# A minibinder for an AraC family regulator

The starting design is a 70-residue minibinder that lays its first helix across an AraC family transcriptional regulator from Comamonadaceae. A loop and the third helix add further contacts.

Target sequence: MAFLEDGSWSPEDARQFYELIGTGSAETDLVMMIESKGSPVEGELERVFDDGKARLNIGGYYWSVQVPESSAQNQVVPNNLVVARRSDAATATLASLLRAQEKDLKVIISAFKAGGDPQSPEAQSTFEISLENARICRLVLNSGGHWGVPSELVSISYRTVKIKSAPQKTSGARGAVRECQFTRV

Starting design: DDDDEDDDDRKRMLLFILLEIMIMIMEQNGYSDESIQELQDRYQYDPGDDIDEMLAEGEDELDELMERFQ

The predicted pose of the binder on its target:
């Protein structure tokens, strides 16, 4: 059983995913907002965000896009996004969204500097990945042993993914936002 | 009491991911269910185990598997 999604993941991709999560630093908090019909999924994160919407803690994510082979059709293939996180109060809600095959989820993944107070403008994210018309398509739970709280992998399919990045100025102001999006068939 | 709790969570998550990757490679290459079970037993984390040592051993084992089947 491929642990993350379809057969597009190689062992090298999975190894890189492992390394990326392992280099996660105390300087950066990764959070995910999942919204179903205007209602964000609530978990155990107590941090308050500018838009007033609840977020979930995540340990890391992996997303890739490729042009397969020598594509004469210029077909760009964005893959599902995978999230690794510790199971918490939100897990049952995520499982219910998967069971219902709820489409049109909105997902926003942001990185914030750790130790900064969210009330500070300096805590604003300068990098963001968002998914539209998203659906949870795989949920893997594994305790890994006798430890009581499992970890989970959440695979998310979508129609549209948007990447936003902006420079942060010395003054703390965010520079111009640049955006790219990919749409799946 | 709550120092490094996030760090422990991350390390448990890393061990989980590491194990799942090794299982994926072993299944792709026809390893027996018994061999996979032995791997799972070796990397079960219990309180009191040295998680850093388990991660280091798992990383080495994963790298050997990848080299063998690349």
């Amino acid at each position: 059983m491929a642990f993350l999604e379809d057969g597009s993941w190689s062992p090298e991709d999975a190894r890189q995913f492992y390394e990326l999560i392992g280099t996660g630093s105390a300087e950066t908090d990764l959070v995910m907002m999942i919204e179903s019909k205007g209602s964000p999924v609530e978990g155990e994160l107590e941090r308050v965000f500018d838009d007033g919407k609840a977020r979930l803690n995540i340990g890391g994510y992996y997303w890739s896009v490729q042009v397969p082979e020598s594509s004469a059709q210029n077909q760009v293939v964005p893959n599902n996004l995978v999230v690794a996180r510790r199971s918490d109060a939100a897990t049952a809600t995520l499982a219910s969204l998967l069971r219902a095959q709820e489409k049109d989820l909105k997902v926003i993944i942001s990185a914030f500097k750790a130790g900064g107070d969210p009330q500070s403008p300096e805590a604003q994210s300068t990098f963001e990945i968002s998914l539209e018309n998203a659906r949870i398509c795989r949920l893997v739970l594994n305790s890994g042993g006798h430890w009581g709280v499992p970890s989970e992998l959440v695979s998310i399919s979508y129609r549209t993914v948007k990447i936003k990045s902006a420079p942060q100025k010395t003054s703390g102001a965010r520079g111009a936002v640049r955006e790219c999006q990919f749409t799946r068939v | 009491d709550d120092d490094d709790e996030d760090d422990d969570d991350r390390k448990r998550m890393l061990l989980f991911i590491l194990l799942e990757i090794m299982i994926m490679i072993m299944e792709q290459n026809g390893y027996s269910d018994e061999s996979i079970q032995e791997l799972q037993d070796r990397y079960q984390y219990d309180p009191g185990d040295d998680i850093d040592e388990m991660l280091a051993e798992g990383e080495d084992e994963l790298d050997e598997l990848m080299e063998r089947f690349q």

All structures and binding changes here are computed predictions, not measurements. Each trial makes swaps in the parent sequence, the best binder so far, and is judged against it.

## Helix 1 and its neighbours

Problem 1. Met13 rests against target Gly59, Ala84 and Arg85, and Ile25 against target Pro11. What do Met13Glu and Ile25Leu do?

Solution. Predicted binding is much weaker, and the binder cannot be placed reliably. Burying a charge at position 13 may be costly, though neither swap is isolated.

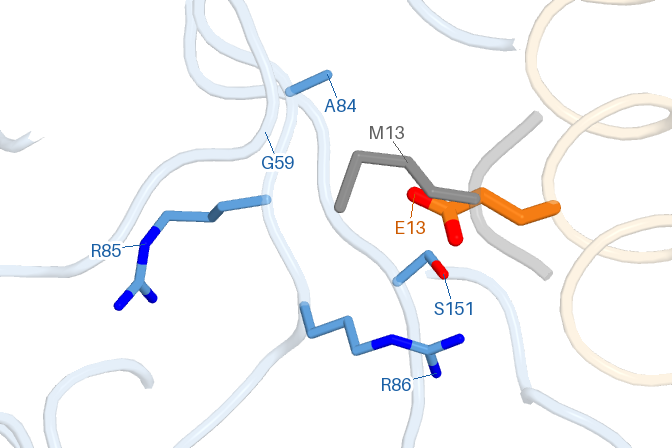
Met13Glu near target Gly59, Ala84 and Arg85, with the old side chain gray, the new one orange and target residues blue. Dashes in these pictures mark polar contacts in a single prediction; only those that persist from model to model count as bonds in the text.

Problem 2. Phe16 contacts target Asn142, Ser151, Glu152 and Leu153, while Asp63 forms a salt bridge with target Arg15. How do Phe16Asp and Asp63Gln fare?

Solution. They are computed to be unfavorable. The pose is uncertain, but lost packing or lost charge pairing could be responsible.

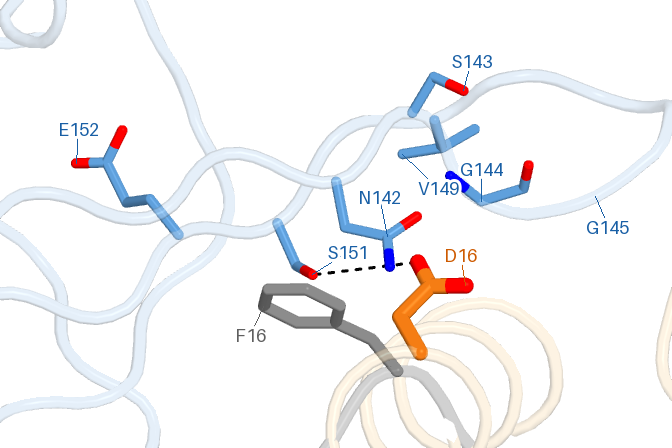
Phe16Asp near target Asn142, Ser151 and Glu152.

Problem 3. Arg12 grazes target Ser151, and Glu59 hydrogen-bonds to target Tyr18. What follows from Arg12Ala and Glu59Arg?

Solution. Predicted binding is weaker, with no dependable pose. The new arginine might be repelled by target Arg15.

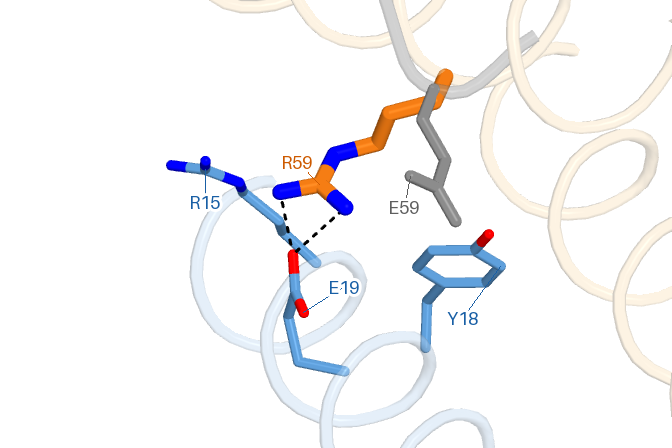
Glu59Arg near target Arg15, Tyr18 and Glu19.

Problem 4. Phe16 lies against target Leu153 and its neighbours, and Leu18 against target Tyr18. What about Phe16Gly with Leu18Pro?

Solution. The pair is predicted to be severely damaging, leaving the placement unresolved. Glycine and proline both tend to destabilize helices, so helix 1 probably suffers.

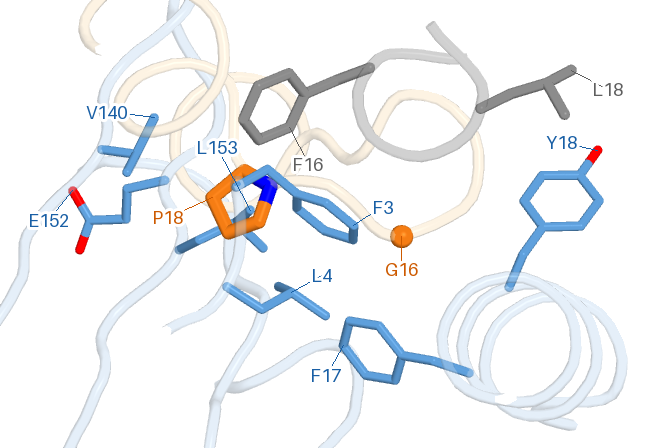
Phe16Gly and Leu18Pro, laid onto the parent's pose, near target Tyr18 and Leu153.

Problem 5. Glu5 has no lasting target contact, and Glu20 hydrogen-bonds to target Asn142. What do Glu5Lys and Glu20Asn change?

Solution. They are predicted to be tolerated, without gain, so the parent sequence stays. Asn20 touches target Phe3 instead, suggesting that the hydrogen bond is replaceable.

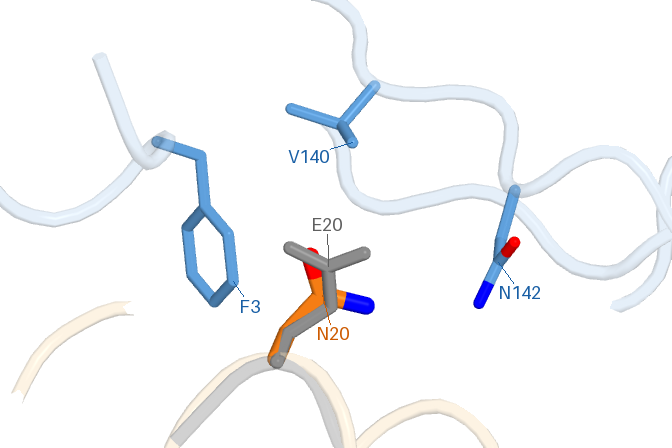
Glu20Asn near target Phe3, Val140 and Asn142.

Problem 6. Arg10 brushes target Ile21, Gly22 and Gly24, and Leu62 leans on target Arg15. How do Arg10Lys and Leu62Pro fare?

Solution. Predicted binding is far weaker, and no trustworthy pose emerges. Lysine preserves the charge, making proline in helix 3 the likelier cause.

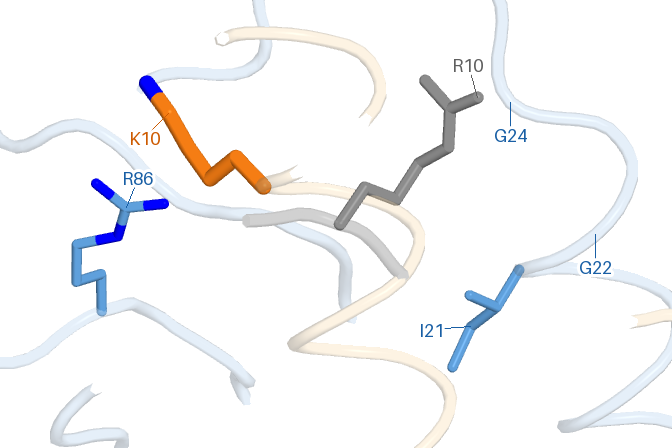
Arg10Lys near target Ile21, Gly22 and Gly24.

## Around target Ala14 and Arg86

Problem 7. Asp9 forms a salt bridge with target Arg86, and binder Ile21 contacts target Ala14. What do Asp9Ala and Ile21Leu do?

Solution. They are computed to be unfavorable, and the docking is uncertain. Either the missing charge or leucine's different shape could matter.

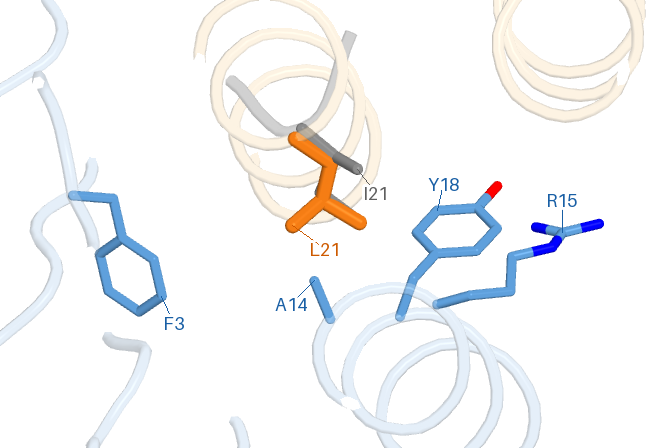
Ile21Leu near target Ala14, Arg15 and Tyr18.

Problem 8. Binder Ile21 meets target Ala14, and Gln44 meets target Gly145. What follows from Ile21Ala and Gln44Ser?

Solution. The swaps are predicted to be advantageous, and both enter the parent sequence. The new residues only skim the target, and Met66 leaves target Pro11. However, Ile17 gains contact with target Ala14, Glu20 with target Leu153, and Met24 with target Ser10. Less bulk may let helix 1 settle closer.

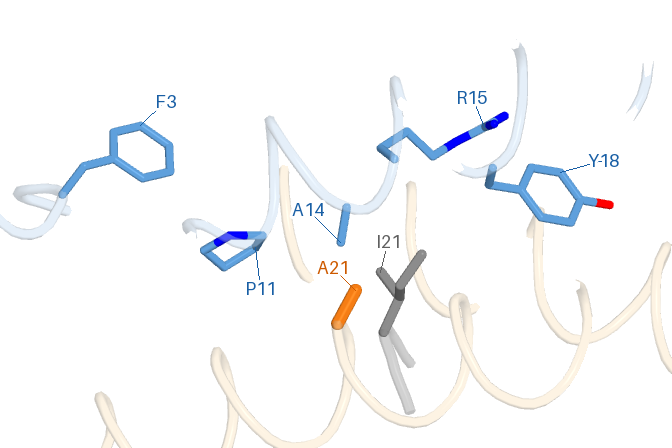
Ile21Ala near target Pro11 and Ala14.

Problem 9. Glu20 now forms a salt bridge with target Arg138, and Leu62 still contacts target Arg15. What about Glu20Lys with Leu62Ala?

Solution. Predicted binding is much weaker, without a reliable pose. Lysine probably repels target Arg138, while alanine offers less packing surface.

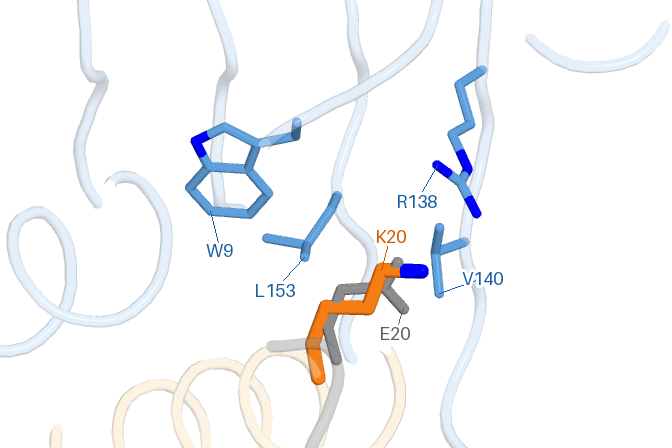
Glu20Lys near target Arg138 and Leu153.

Problem 10. Met13 sits against target Gly59, Ala84 and Arg85, and Ser44 grazes target Gly145. How do Met13Tyr and Ser44Asn fare?

Solution. They are computed to be highly unfavorable, although Tyr13 and Asn44 hydrogen-bond to the backbones of target Arg86 and Gly145, respectively. Asp46 loses its hydrogen bond to target His146, and Glu59 approaches the like-charged target Glu19. The bulky tyrosine may shift the binder.

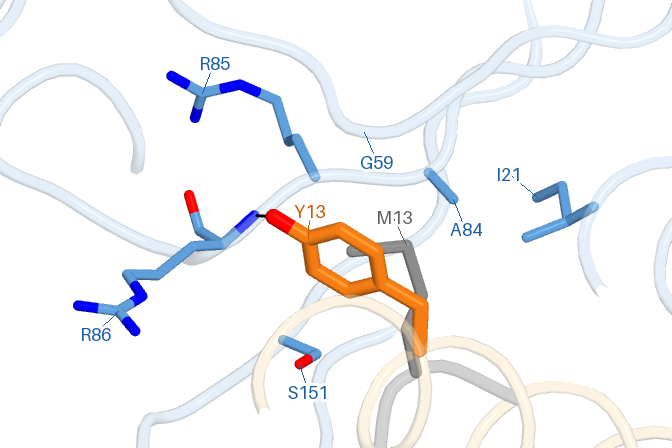
Met13Tyr near target Gly59, Arg85 and Arg86.

Problem 11. Ala21 lightly touches target Pro11 and Ala14, while Gln70 has no steady target partner. What do Ala21Tyr and Gln70Leu do?

Solution. They are predicted to be very damaging. The placement is unclear, but tyrosine plausibly lacks room at position 21.

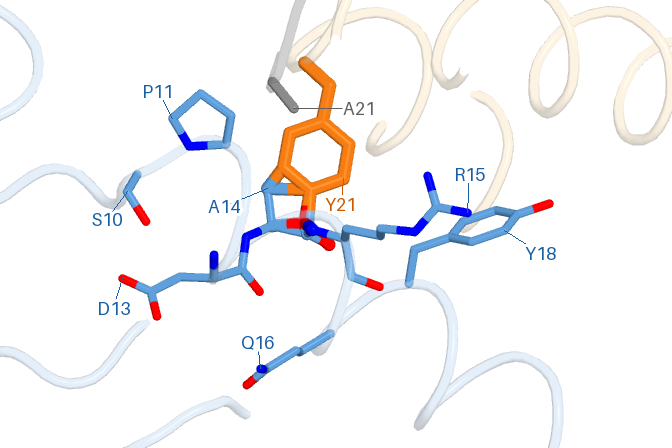
Ala21Tyr near target Pro11, Ala14 and Arg15.

Problem 12. Starting from those same contacts, what happens with Ala21Leu and Gln70Tyr?

Solution. Predicted binding is again far weaker. Leu21 contacts target Ala14 and Arg15, and Tyr70 reaches target Pro11. Yet Ile17 loses target Ala14, and Met24 trades target Ser10 for target Leu4. This undoes contacts gained in trial 8, suggesting that leucine props the helix away.

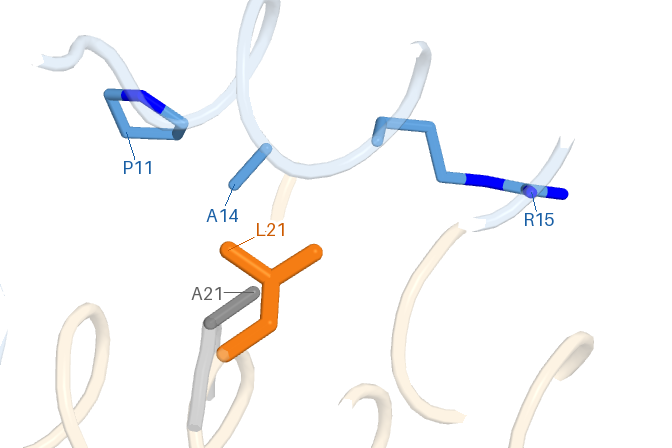
Ala21Leu near target Pro11, Ala14 and Arg15.

## Along the target helix bearing Tyr18

Problem 13. Asn29 makes no consistent target contact, and Met66 lies on target Glu12 and Arg15. How do Asn29Tyr and Met66Ile fare?

Solution. The pair is computed to be unfavorable. Neither position changes partners, so the contacts do not explain the result.

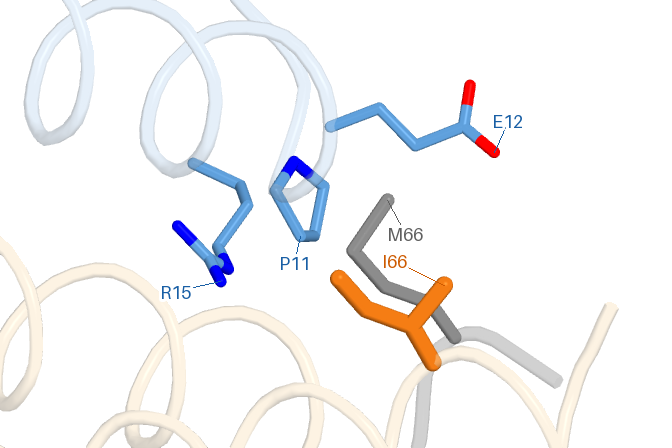
Met66Ile near target Glu12 and Arg15.

Problem 14. Ile17 nestles against target Ala14, Phe17 and Tyr18, and Leu18 also contacts target Tyr18. What follows from Ile17Phe and Leu18Tyr?

Solution. They are predicted to be severely damaging, with the pose left in doubt. Two added rings probably overcrowd this patch.

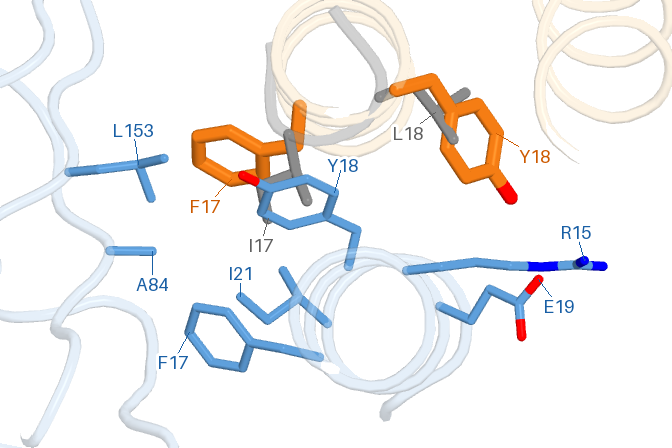
Ile17Phe and Leu18Tyr near target Phe17 and Tyr18.

Problem 15. Leu14 touches target Tyr18, Ile21 and Gly22, and Asp46 hydrogen-bonds to target His146. What about Leu14Phe with Asp46Leu?

Solution. Predicted binding is weaker. Phe14 keeps the same partners, but Leu46 loses the hydrogen bond and Ile17 parts from target Ala14. Either ring bulk or a loosened loop could contribute.

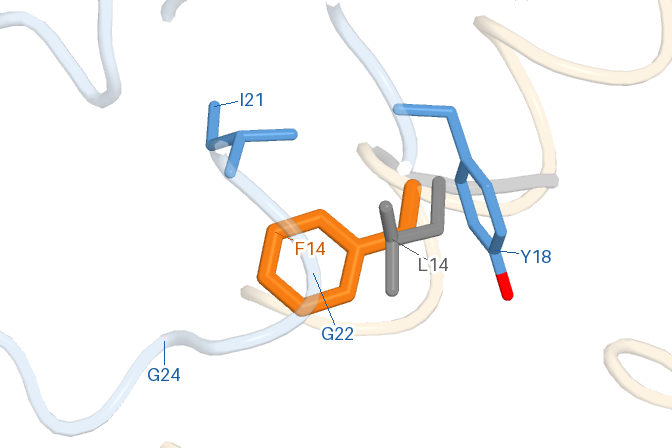
Leu14Phe near target Tyr18, Ile21 and Gly22.

## The target's strands and adjoining surfaces

Problem 16. Met13 contacts target Gly59, Ala84 and Arg85, and Asp46 hydrogen-bonds to target His146. What do Met13Glu and Asp46Gln do?

Solution. They are computed to be strongly unfavorable. Glu13 keeps target Arg85 and hydrogen-bonds to the backbone of target Arg86, but loses the other two partners. Gln46 touches target His146 without a hydrogen bond. The new polar contact seemingly cannot repay these losses.

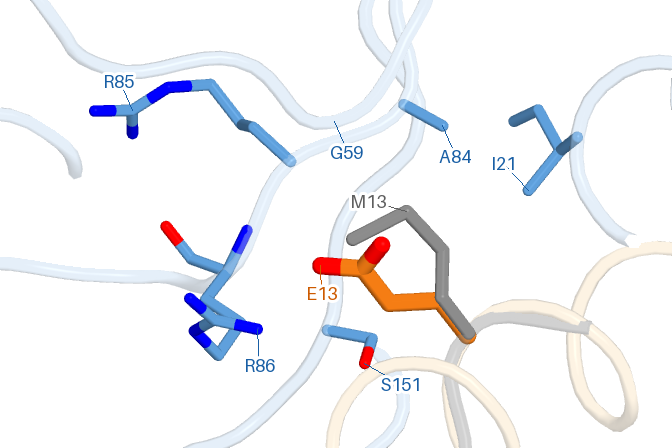
Met13Glu near target Ala84, Arg85 and Arg86.

Problem 17. Leu14 rests on target Tyr18, Ile21 and Gly22, and Ile25 on target Pro11. How do Leu14Met and Ile25Val fare?

Solution. Predicted binding is stronger, and both swaps join the parent sequence. Each position keeps its partners, while Met13 also reaches target Arg86. Flexible methionine or smaller valine may refine the fit.

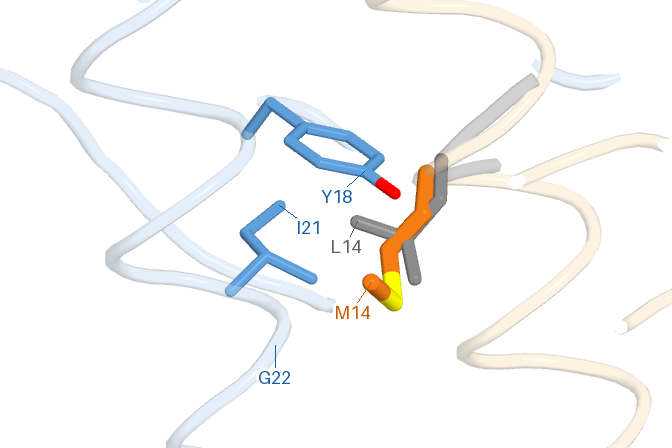
Leu14Met near target Tyr18, Ile21 and Gly22.

Problem 18. Arg12 now lacks a stable target contact, and Phe16 touches target Val140, Asn142, Ser151, Glu152 and Leu153. What follows from Arg12Asn and Phe16Leu?

Solution. The pair is computed to be favorable and is carried forward. Asn12 touches target Gly145 and hydrogen-bonds to target Ser151. Leu16 keeps every partner except target Val140, and Ile17 gains target Leu153. The gains may outweigh Met13 leaving target Arg86 and Asp46 losing a hydrogen bond to the backbone of target His146.

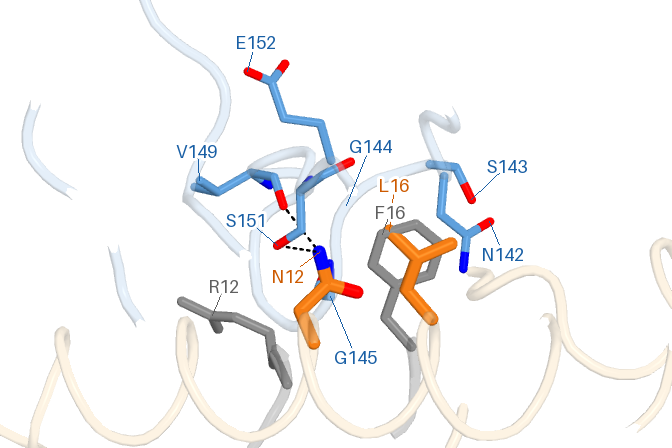
Phe16Leu and Arg12Asn near target Asn142, Gly145 and Ser151.

## The whole interface

The best design combines Ile21Ala, Gln44Ser, Leu14Met, Ile25Val, Arg12Asn and Phe16Leu, and its predicted binding is far stronger than the starting design's.

Final design: DDDDEDDDDRKNMMLLILLEAMIMVMEQNGYSDESIQELQDRYSYDPGDDIDEMLAEGEDELDELMERFQ

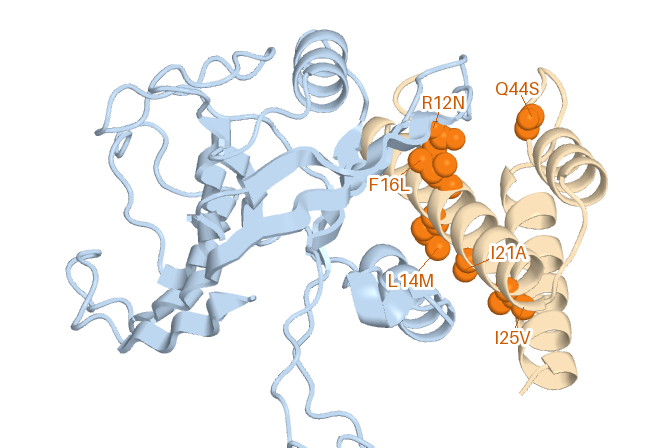
The final complex, with the target pale blue, the binder pale orange and side chains that differ from the start as orange spheres.

Because the swaps come in pairs, preferences at single positions are inferences. The predictions favor a nonpolar, nonaromatic face on helix 1: Met13 against target Ala84 and Arg85, Leu16 against target Leu153, and Met14, Ile17 and Leu18 around target Tyr18. They also favor compact Ala21 and Val25 near target Ala14 and Pro11.

Around this core, the favored design pairs Asn12 with target Ser151, Glu20 with target Arg138, Glu59 with target Tyr18, and Asp63 with target Arg15, against which Leu62 and Met66 also pack. The predictions argue against acidic residues at binder positions 13 and 16, positive charge at 20 and 59, bulk at 21, added aromatic rings in the core, and proline within either contacting helix.